A nanobody against a Pseudaeromonas glutaredoxin

The starting design is a nanobody that lays one face against the helices of a GrxA family glutaredoxin from Pseudaeromonas and extends its CDR3 loop into the neighbouring target loops.

Target sequence: MEKVTIYGKPMCPYCDMAVSVCRQKGFEFEYIDIFAKQMSIADLHDIVGKPVRTVPQIFVGDQHIGGYTDFAAWLTEQGQA

Starting nanobody: QVQLVESGGGLVQAGGSLRLSCTASGYISSFHLMAWYRQAPGKERELVAAILNSGNTFYADSVKGRFTISRDNTKNTVSLQMDSLKPEDTAVYYCNAIPGEEDGIGADAFWGQGTQVTVSS

Predicted structure:
């Protein structure tokens, strides 16, 4: 499985849940705190390739999966629920 | 205006139990996610448990098997049953609620004022 990238912020339960899923499943992942990186909404838009205003924003390799609910659904489709 | 009010904290001996409750009041609202965070002295606030409107649950590893989150969507109430309590569970516990399936970057989350849980050895 390719590396998971999670763009998130502090005190974000969906972000925390996404990180926890990666740890529990043993996925290789990177967590990027957008506030610590001083990223704007426009920076996130450029990375995602479309306008987004929410976190988490989750990638598997280069593929944009979406938020936590999209990630959970995607894992089920991969047989990794 | 939505308000979250926690109750059920207190002092308990190690090995004991407490049940926290949090009720959301205000306009008619539906929260996709309700959660409990905790903050011990000198530490950052951490997620303890979360429950989606579907009933799906999440637990931090440190509380799995000891804590049970549940919700009553008709009363907008979330509860945390805490069993087999340890001194390291001592913290202020905060209720948290989010209306949507994702967290808005610039939006304020709904938070309670917190309730103290103290577990003595």
């Amino acid at each position: 499985m390719e590396k998971v990238t999670i763009y998130g912020k502090p005190m974000c339960p969906y972000c925390d849940m996404a990180v926890s899923v990666c740890r529990q499943k043993g996925f290789e992942f990177e967590y990027i705190d957008i506030f610590a990186k001083q990223m704007s909404i426009a920076d996130l838009h450029d990375i995602v390739g479309k306008p987004v205003r929410t976190v988490p924003q989750i990638f598997v390799g280069d593929q944009h999966i979406g938020g936590y609910t999209d990630f959970a659904a995607w894992l089920t489709e991969q047989g990794q629920a | 205006q939505v308000q979250l009010v926690e109750s059920g904290g207190g002092l308990v001996q190690a090995g004991g139990s407490l049940r926290l409750s949090c009720t959301a009041s205000g306009y008619i609202s539906s929260f996709h996610l309700m959660a409990w965070y905790r903050q011990a002295p000198g530490k950052e606030r951490e997620l303890v448990a979360a429950i989606l409107n579907s009933g799906n649950t999440f637990y931090a590893d440190s509380v799995k098997g000891r804590f049970t989150i549940s919700r009553d969507n008709t009363k907008n109430t979330v509860s945390l049953q805490m069993d087999s309590l340890k001194p390291e569970d001592t913290a202020v516990y905060y209720c948290n609620a989010i209306p949507g399936e994702e967290d808005g970057i610039g939006a304020d989350a709904f938070w309670g004022q917190g309730t103290q849980v103290t577990v003595s050895s």

Residues are numbered sequentially along each chain, not by an antibody scheme. Nothing here is measured in a laboratory: the structures are predicted, and each effect is judged by a computed interface score.

Nanobody L33 and I98 cover target P13 and Y14, while nanobody H32 and the backbone of G100 hydrogen-bond to that tyrosine. Framework Y37, R45 and L47, with F58 of CDR2, extend the footprint over target M11, D16, M17 and S20. In CDR3, E102 lies near the like charge of target D70, and D103 forms a salt bridge with target K9. The backbones of nanobody D103 and I105 pair with those of target V55 and R53, respectively, and the I105 side chain rests against target I34 and F35. Each mutant is made from, and compared with, the best design so far, called the baseline.

1. L33K with D103A is predicted to diminish binding sharply. The mutant cannot be placed reliably on the target, so its contacts are unknown. Lysine puts a charge where leucine covers target P13, Y14 and M17, and alanine cannot form the salt bridge to target K9. Either could be responsible, and neither is kept.

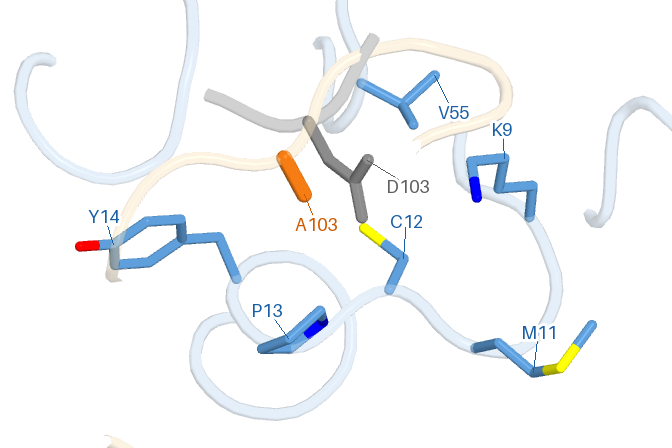
D103A beside target K9, C12 and V55, with the old side chain in gray, the new one in orange and target residues in blue. Each close-up shows one of several predicted models, with close polar atoms joined by dashes; some don't hold up in repeat predictions, and the text doesn't count them.

2. The mutant carrying E101W, D103W and I105T is inferior by the score. CDR3 rearranges: W103 gives up target K9 and V55 and takes over the contacts of I105 with target I34, R53 and T54, leaving T105 without a lasting partner. Nanobody W101 settles against target Y14 and T69, but the G100 backbone loses its bond to Y14. The added aromatic surface apparently fails to pay for the displaced loop.

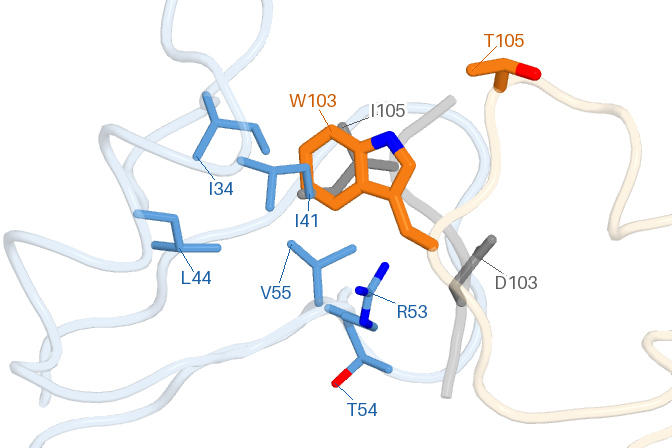
D103W and I105T near target I34, I41, R53 and T54, with the old binder laid onto the new pose.

3. H32F is predicted to be tolerated, with no clear gain or loss. Phenylalanine cannot reproduce the histidine's hydrogen bond to target Y14 and only grazes that residue, which suggests that the bond contributes little. The starting design remains the baseline.

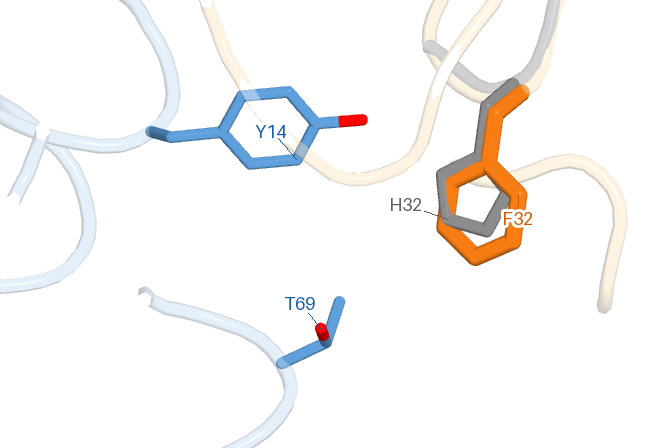
H32F with target Y14 and T69.

4. D103L is predicted to boost binding. Leucine forfeits the salt bridge but still lies against target K9 and C12 and keeps the backbone bond to target V55. Nearby contacts shift, with nanobody L47 and A50 meeting target M17 as F58 leaves it. A carboxylate must shed water to enter an interface, and a salt bridge does not always repay that cost, so a nonpolar side chain of similar shape may better suit the cysteine and the lysine's hydrocarbon stem. This mutant becomes the baseline.

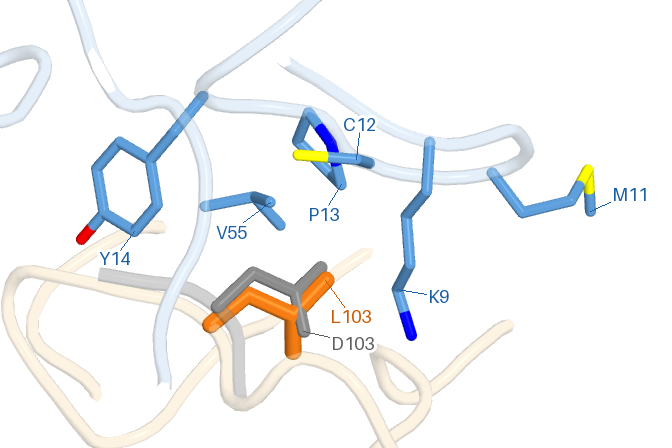
D103L with target K9, C12 and V55.

5. With G100D, E101W and D108T, computed binding goes down steeply. None of the new side chains holds on to the target, and the backbone bond from position 100 to target Y14 disappears. Nanobody E102 also lets go of target T54, and L103 of target K9. Loss of glycine may alter the loop's course, although the three substitutions cannot be separated.

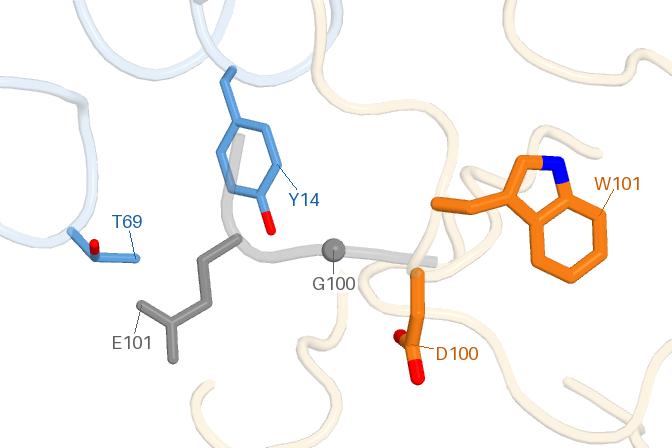
G100D and E101W with target Y14 and T69.

6. F58Y gives a poorer predicted binder. Phenylalanine spans S20, V21 and Q24 on a target helix, whereas tyrosine hydrogen-bonds to S20 and loses the other two. Broad contact along this helix appears to be worth more than the added polar bond, and F58 stays.

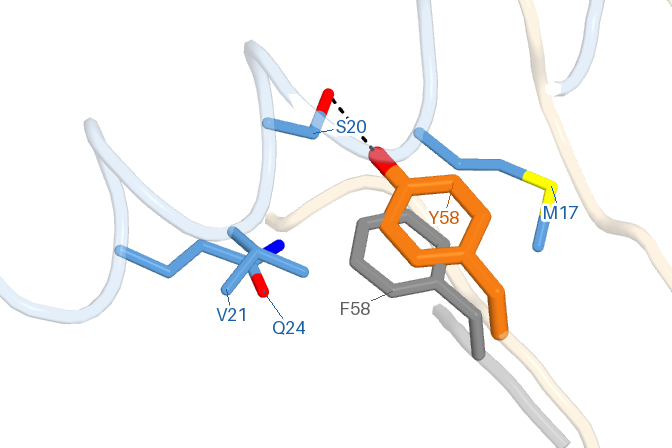
F58Y with target M17, S20, V21 and Q24.

7. Together, I98L, L103E and I105F are predicted to be very damaging. Nanobody L98 retains target Y14 but loses P13. Glutamate at 103 restores a salt bridge to target K9, while F105 reaches target I41 and L44 at the expense of F35 and the backbone bond to R53. Each change is a plausible liability, and the return of an acid at 103 recalls the weaker showing of aspartate against leucine.

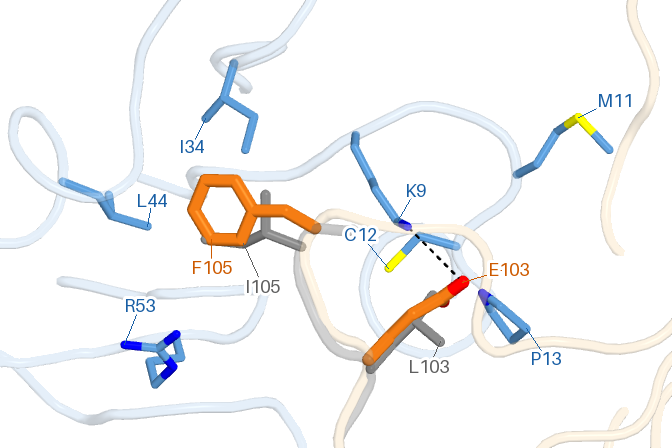
I105F and L103E with target K9, C12, I34, L44 and R53.

8. I105E alone is far inferior by the score. Isoleucine fits among target I34, F35, R53 and T54, with backbone bonds to K9 and R53, but glutamate touches only target I41. Nanobody G104 and A107 lose their bonds to target K9 as well. The likely explanation is that a charge is unwelcome on this largely nonpolar patch, and that the isoleucine anchors the surrounding backbone.

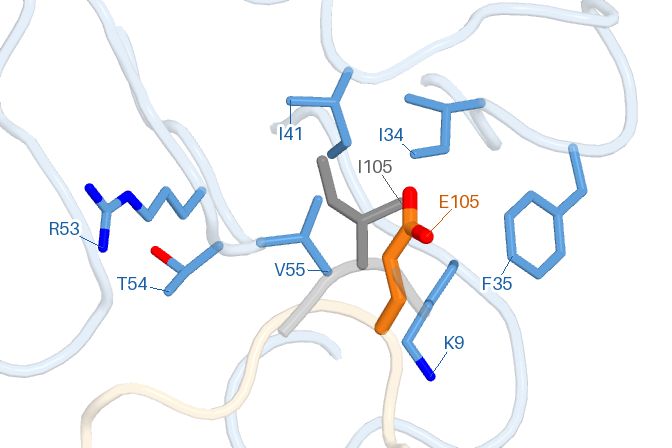
I105E with target K9, I34, F35, I41 and R53.

9. Combining H32L with I105Q makes a much poorer predicted binder. Glutamine finds no stable contact, and the hydrogen bonds to target Y14 from nanobody positions 32 and 100 are both gone. Since H32F gives up the histidine's bond without evident cost, suspicion falls mainly on position 105, where even an uncharged polar group may be unsuitable.

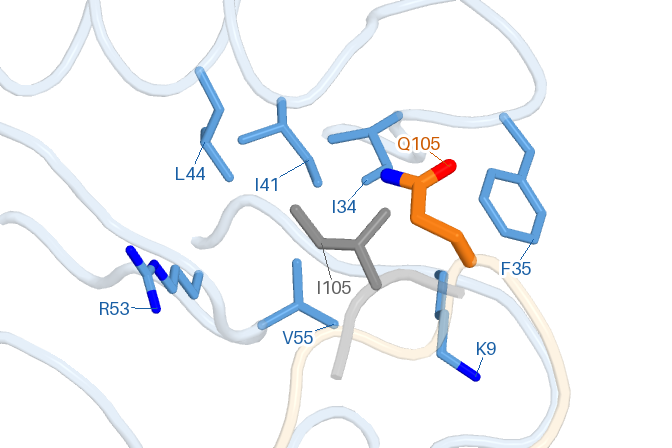
I105Q with target K9, I34, F35 and R53.

10. G100N, I105N and A107Y are jointly predicted to diminish binding greatly. Nanobody N100 loses the bond to target Y14, and N105 lies on target T54 and V55, away from I34 and F35. At 107, tyrosine leans on target K9 in place of the former backbone bond. Several CDR3 attachments are thus disturbed at once, and no single one can be blamed.

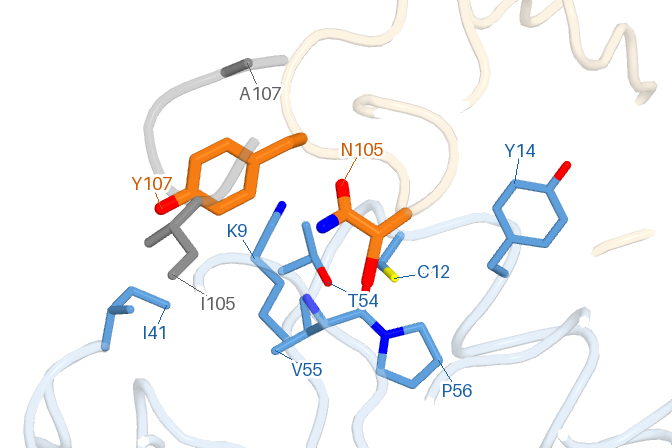
I105N and A107Y near target K9, T54 and V55, with the old binder laid onto the new pose.

11. Computed binding goes down with A109I. Alanine sits against target P13, but isoleucine loses that contact and merely brushes target K9 and M11. The bond from nanobody G104 to target K9 also lapses. A bulky, branched side chain probably cannot fit where the methyl group does.

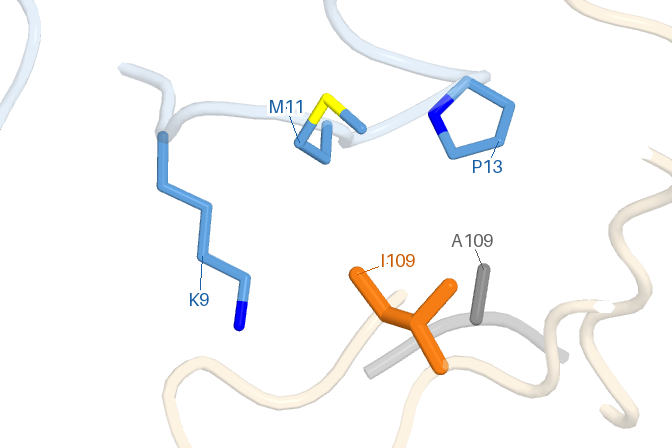
A109I with target K9, M11 and P13.

12. The pair Y59S and L103T is predicted to be damaging. Both positions keep their backbone bonds, to target Q24 and V55 respectively. Threonine still meets target C12 but no longer K9, and nanobody A107 and A109 release target K9 and P13. The shorter, more polar residue may fill the site less well, though a cost from Y59S cannot be excluded.

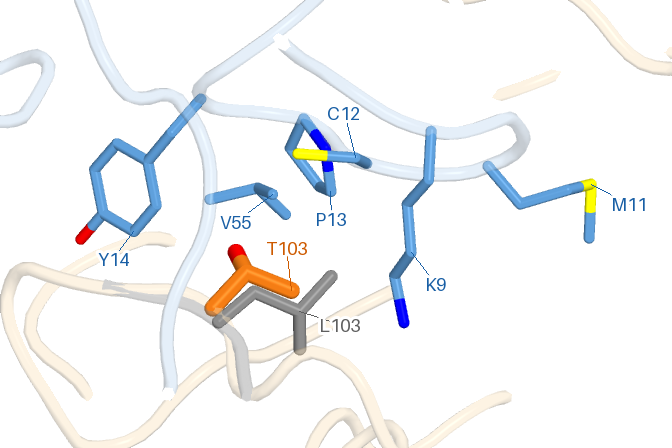
L103T with target K9, C12 and V55.

13. A mutant with Y59G, G100S and L103I is markedly inferior by the score. All three positions retain their backbone bonds. Nanobody I103 exchanges target K9 for Y14, and A109 leaves target P13. These modest contact changes do not explain so large a fall.

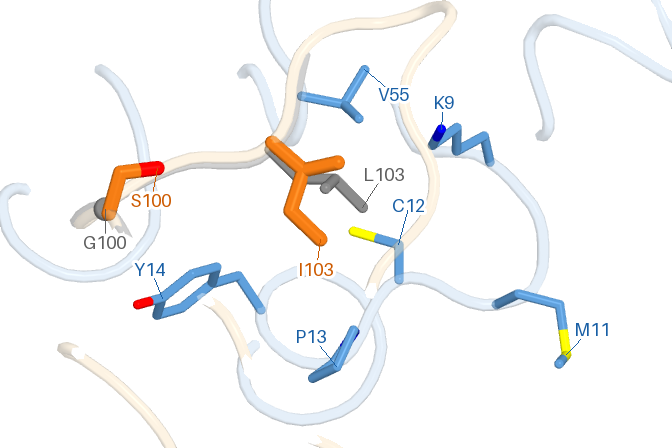
L103I and G100S with target K9, C12, Y14 and V55.

14. E101Q with L103I is a poorer predicted binder, so the D103L mutant is still the baseline. Glutamine, like glutamate, only skims target Y14 and T69, and isoleucine keeps the partners of leucine. Elsewhere, nanobody A109 loses target P13, and F58 trades target Q24 for M17. The contacts offer no clear cause, but every mutant with threonine or isoleucine at 103 falls behind, hinting that branching next to the backbone is unfavorable there.

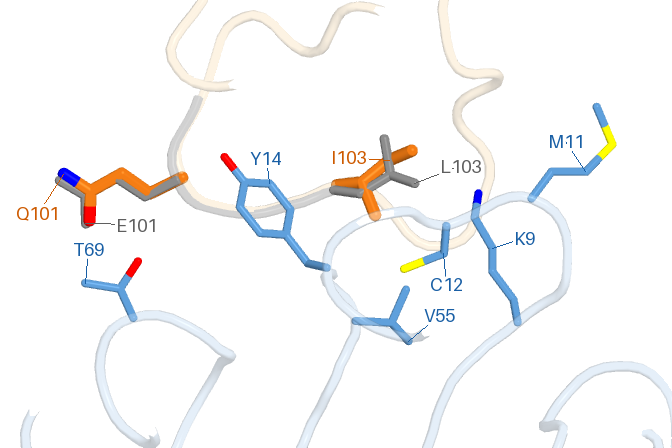
L103I and E101Q with target K9, C12, Y14, V55 and T69.

15. E101K and E102G together are predicted to be advantageous. Lysine remains at the fringe of target Y14 and T69, and glycine surrenders the hydrogen bond and close contact with target T54. Meanwhile nanobody I105 gains target I41, and F58 regains target M17. Removing two acids may ease repulsion from target D70, which lies near E102 in the starting design, and glycine may let the loop settle. Neither substitution is tested alone, and both enter the baseline.

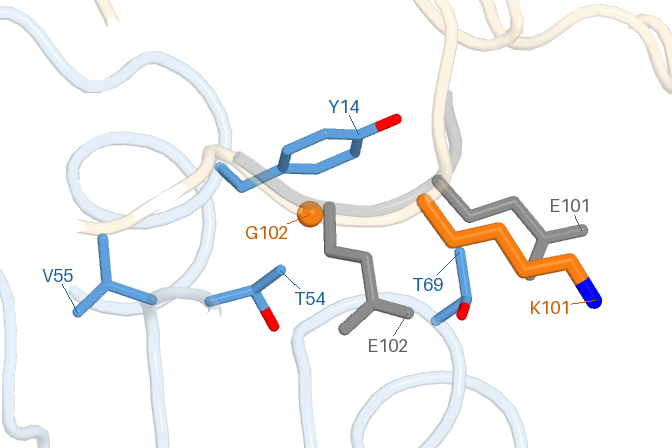
E102G and E101K with target Y14, T54, V55 and T69.

16. N53I leaves computed binding essentially unchanged. Neither asparagine nor isoleucine at this CDR2 position makes a persistent contact with the target, which is consistent with the neutral result. The baseline stays as it is.

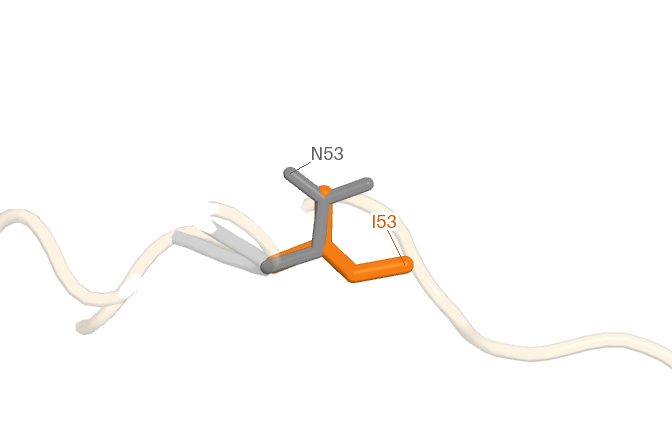
N53I, with no target residue close enough to be drawn.

17. The combination of N53I, G104P and A107G is superior by the score and becomes the baseline. Nanobody I53 stays clear of the target, and positions 104 and 107 keep their backbone bonds to target K9. Because N53I is neutral alone, the gain probably comes from one or both CDR3 substitutions. The contacts do not reveal why, though proline may hold the loop in its bound shape and glycine may ease a turn.

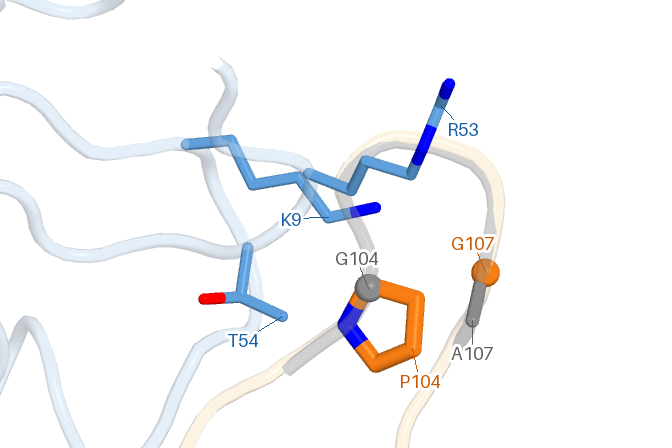
G104P and A107G with target K9, R53 and T54.

This last mutant is the best design overall. It carries N53I, E101K, E102G, D103L, G104P and A107G, has a confidently modelled interface, and is a far better predicted binder than the starting nanobody.

Final nanobody: QVQLVESGGGLVQAGGSLRLSCTASGYISSFHLMAWYRQAPGKERELVAAILISGNTFYADSVKGRFTISRDNTKNTVSLQMDSLKPEDTAVYYCNAIPGKGLPIGGDAFWGQGTQVTVSS

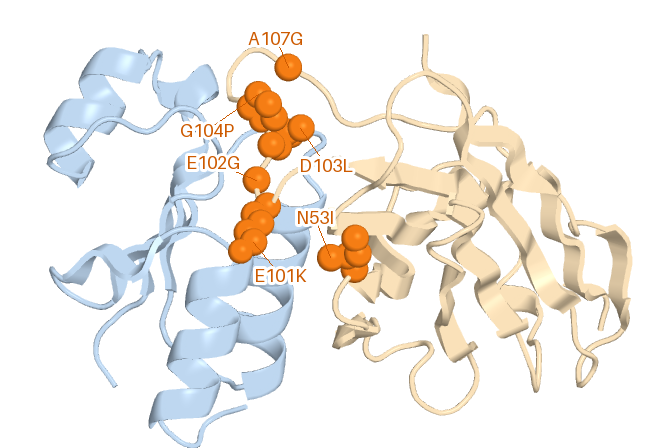
The whole final complex, with the target in pale blue, the nanobody in pale orange and the side chains that differ from the start as orange spheres.

Against this target, the predictions favor a CDR3 that makes its hydrogen bonds through the backbone, to target K9, Y14, R53 and V55, and secures them with aliphatic side chains. Isoleucine is preferred at nanobody position 105, against target I34, F35 and I41. Glutamate there is strongly disfavored, and every combination containing a polar or aromatic replacement also loses ground. At 103, against target K9 and C12, leucine outperforms aspartate despite the lost salt bridge. The best-scoring loop also has glycine at 100, lysine and glycine in place of the acids at 101 and 102, and proline at 104 with glycine at 107, although these preferences rest on combined substitutions.

On the target's helical face, the favored design covers P13, Y14 and M17 with the nonpolar nanobody residues L33, L47, A50 and I98, while nanobody Y37 and D61 hydrogen-bond to target D16 and Q24. Position 58 does better with phenylalanine than tyrosine, and 109 with alanine than isoleucine, whereas 32 and 53 each tolerate a nonpolar replacement. The changes to avoid, by these predictions, are charge or polarity at 103 and 105, added bulk at 100 and 109, and a new hydrogen bond that comes at the price of broad nonpolar contact.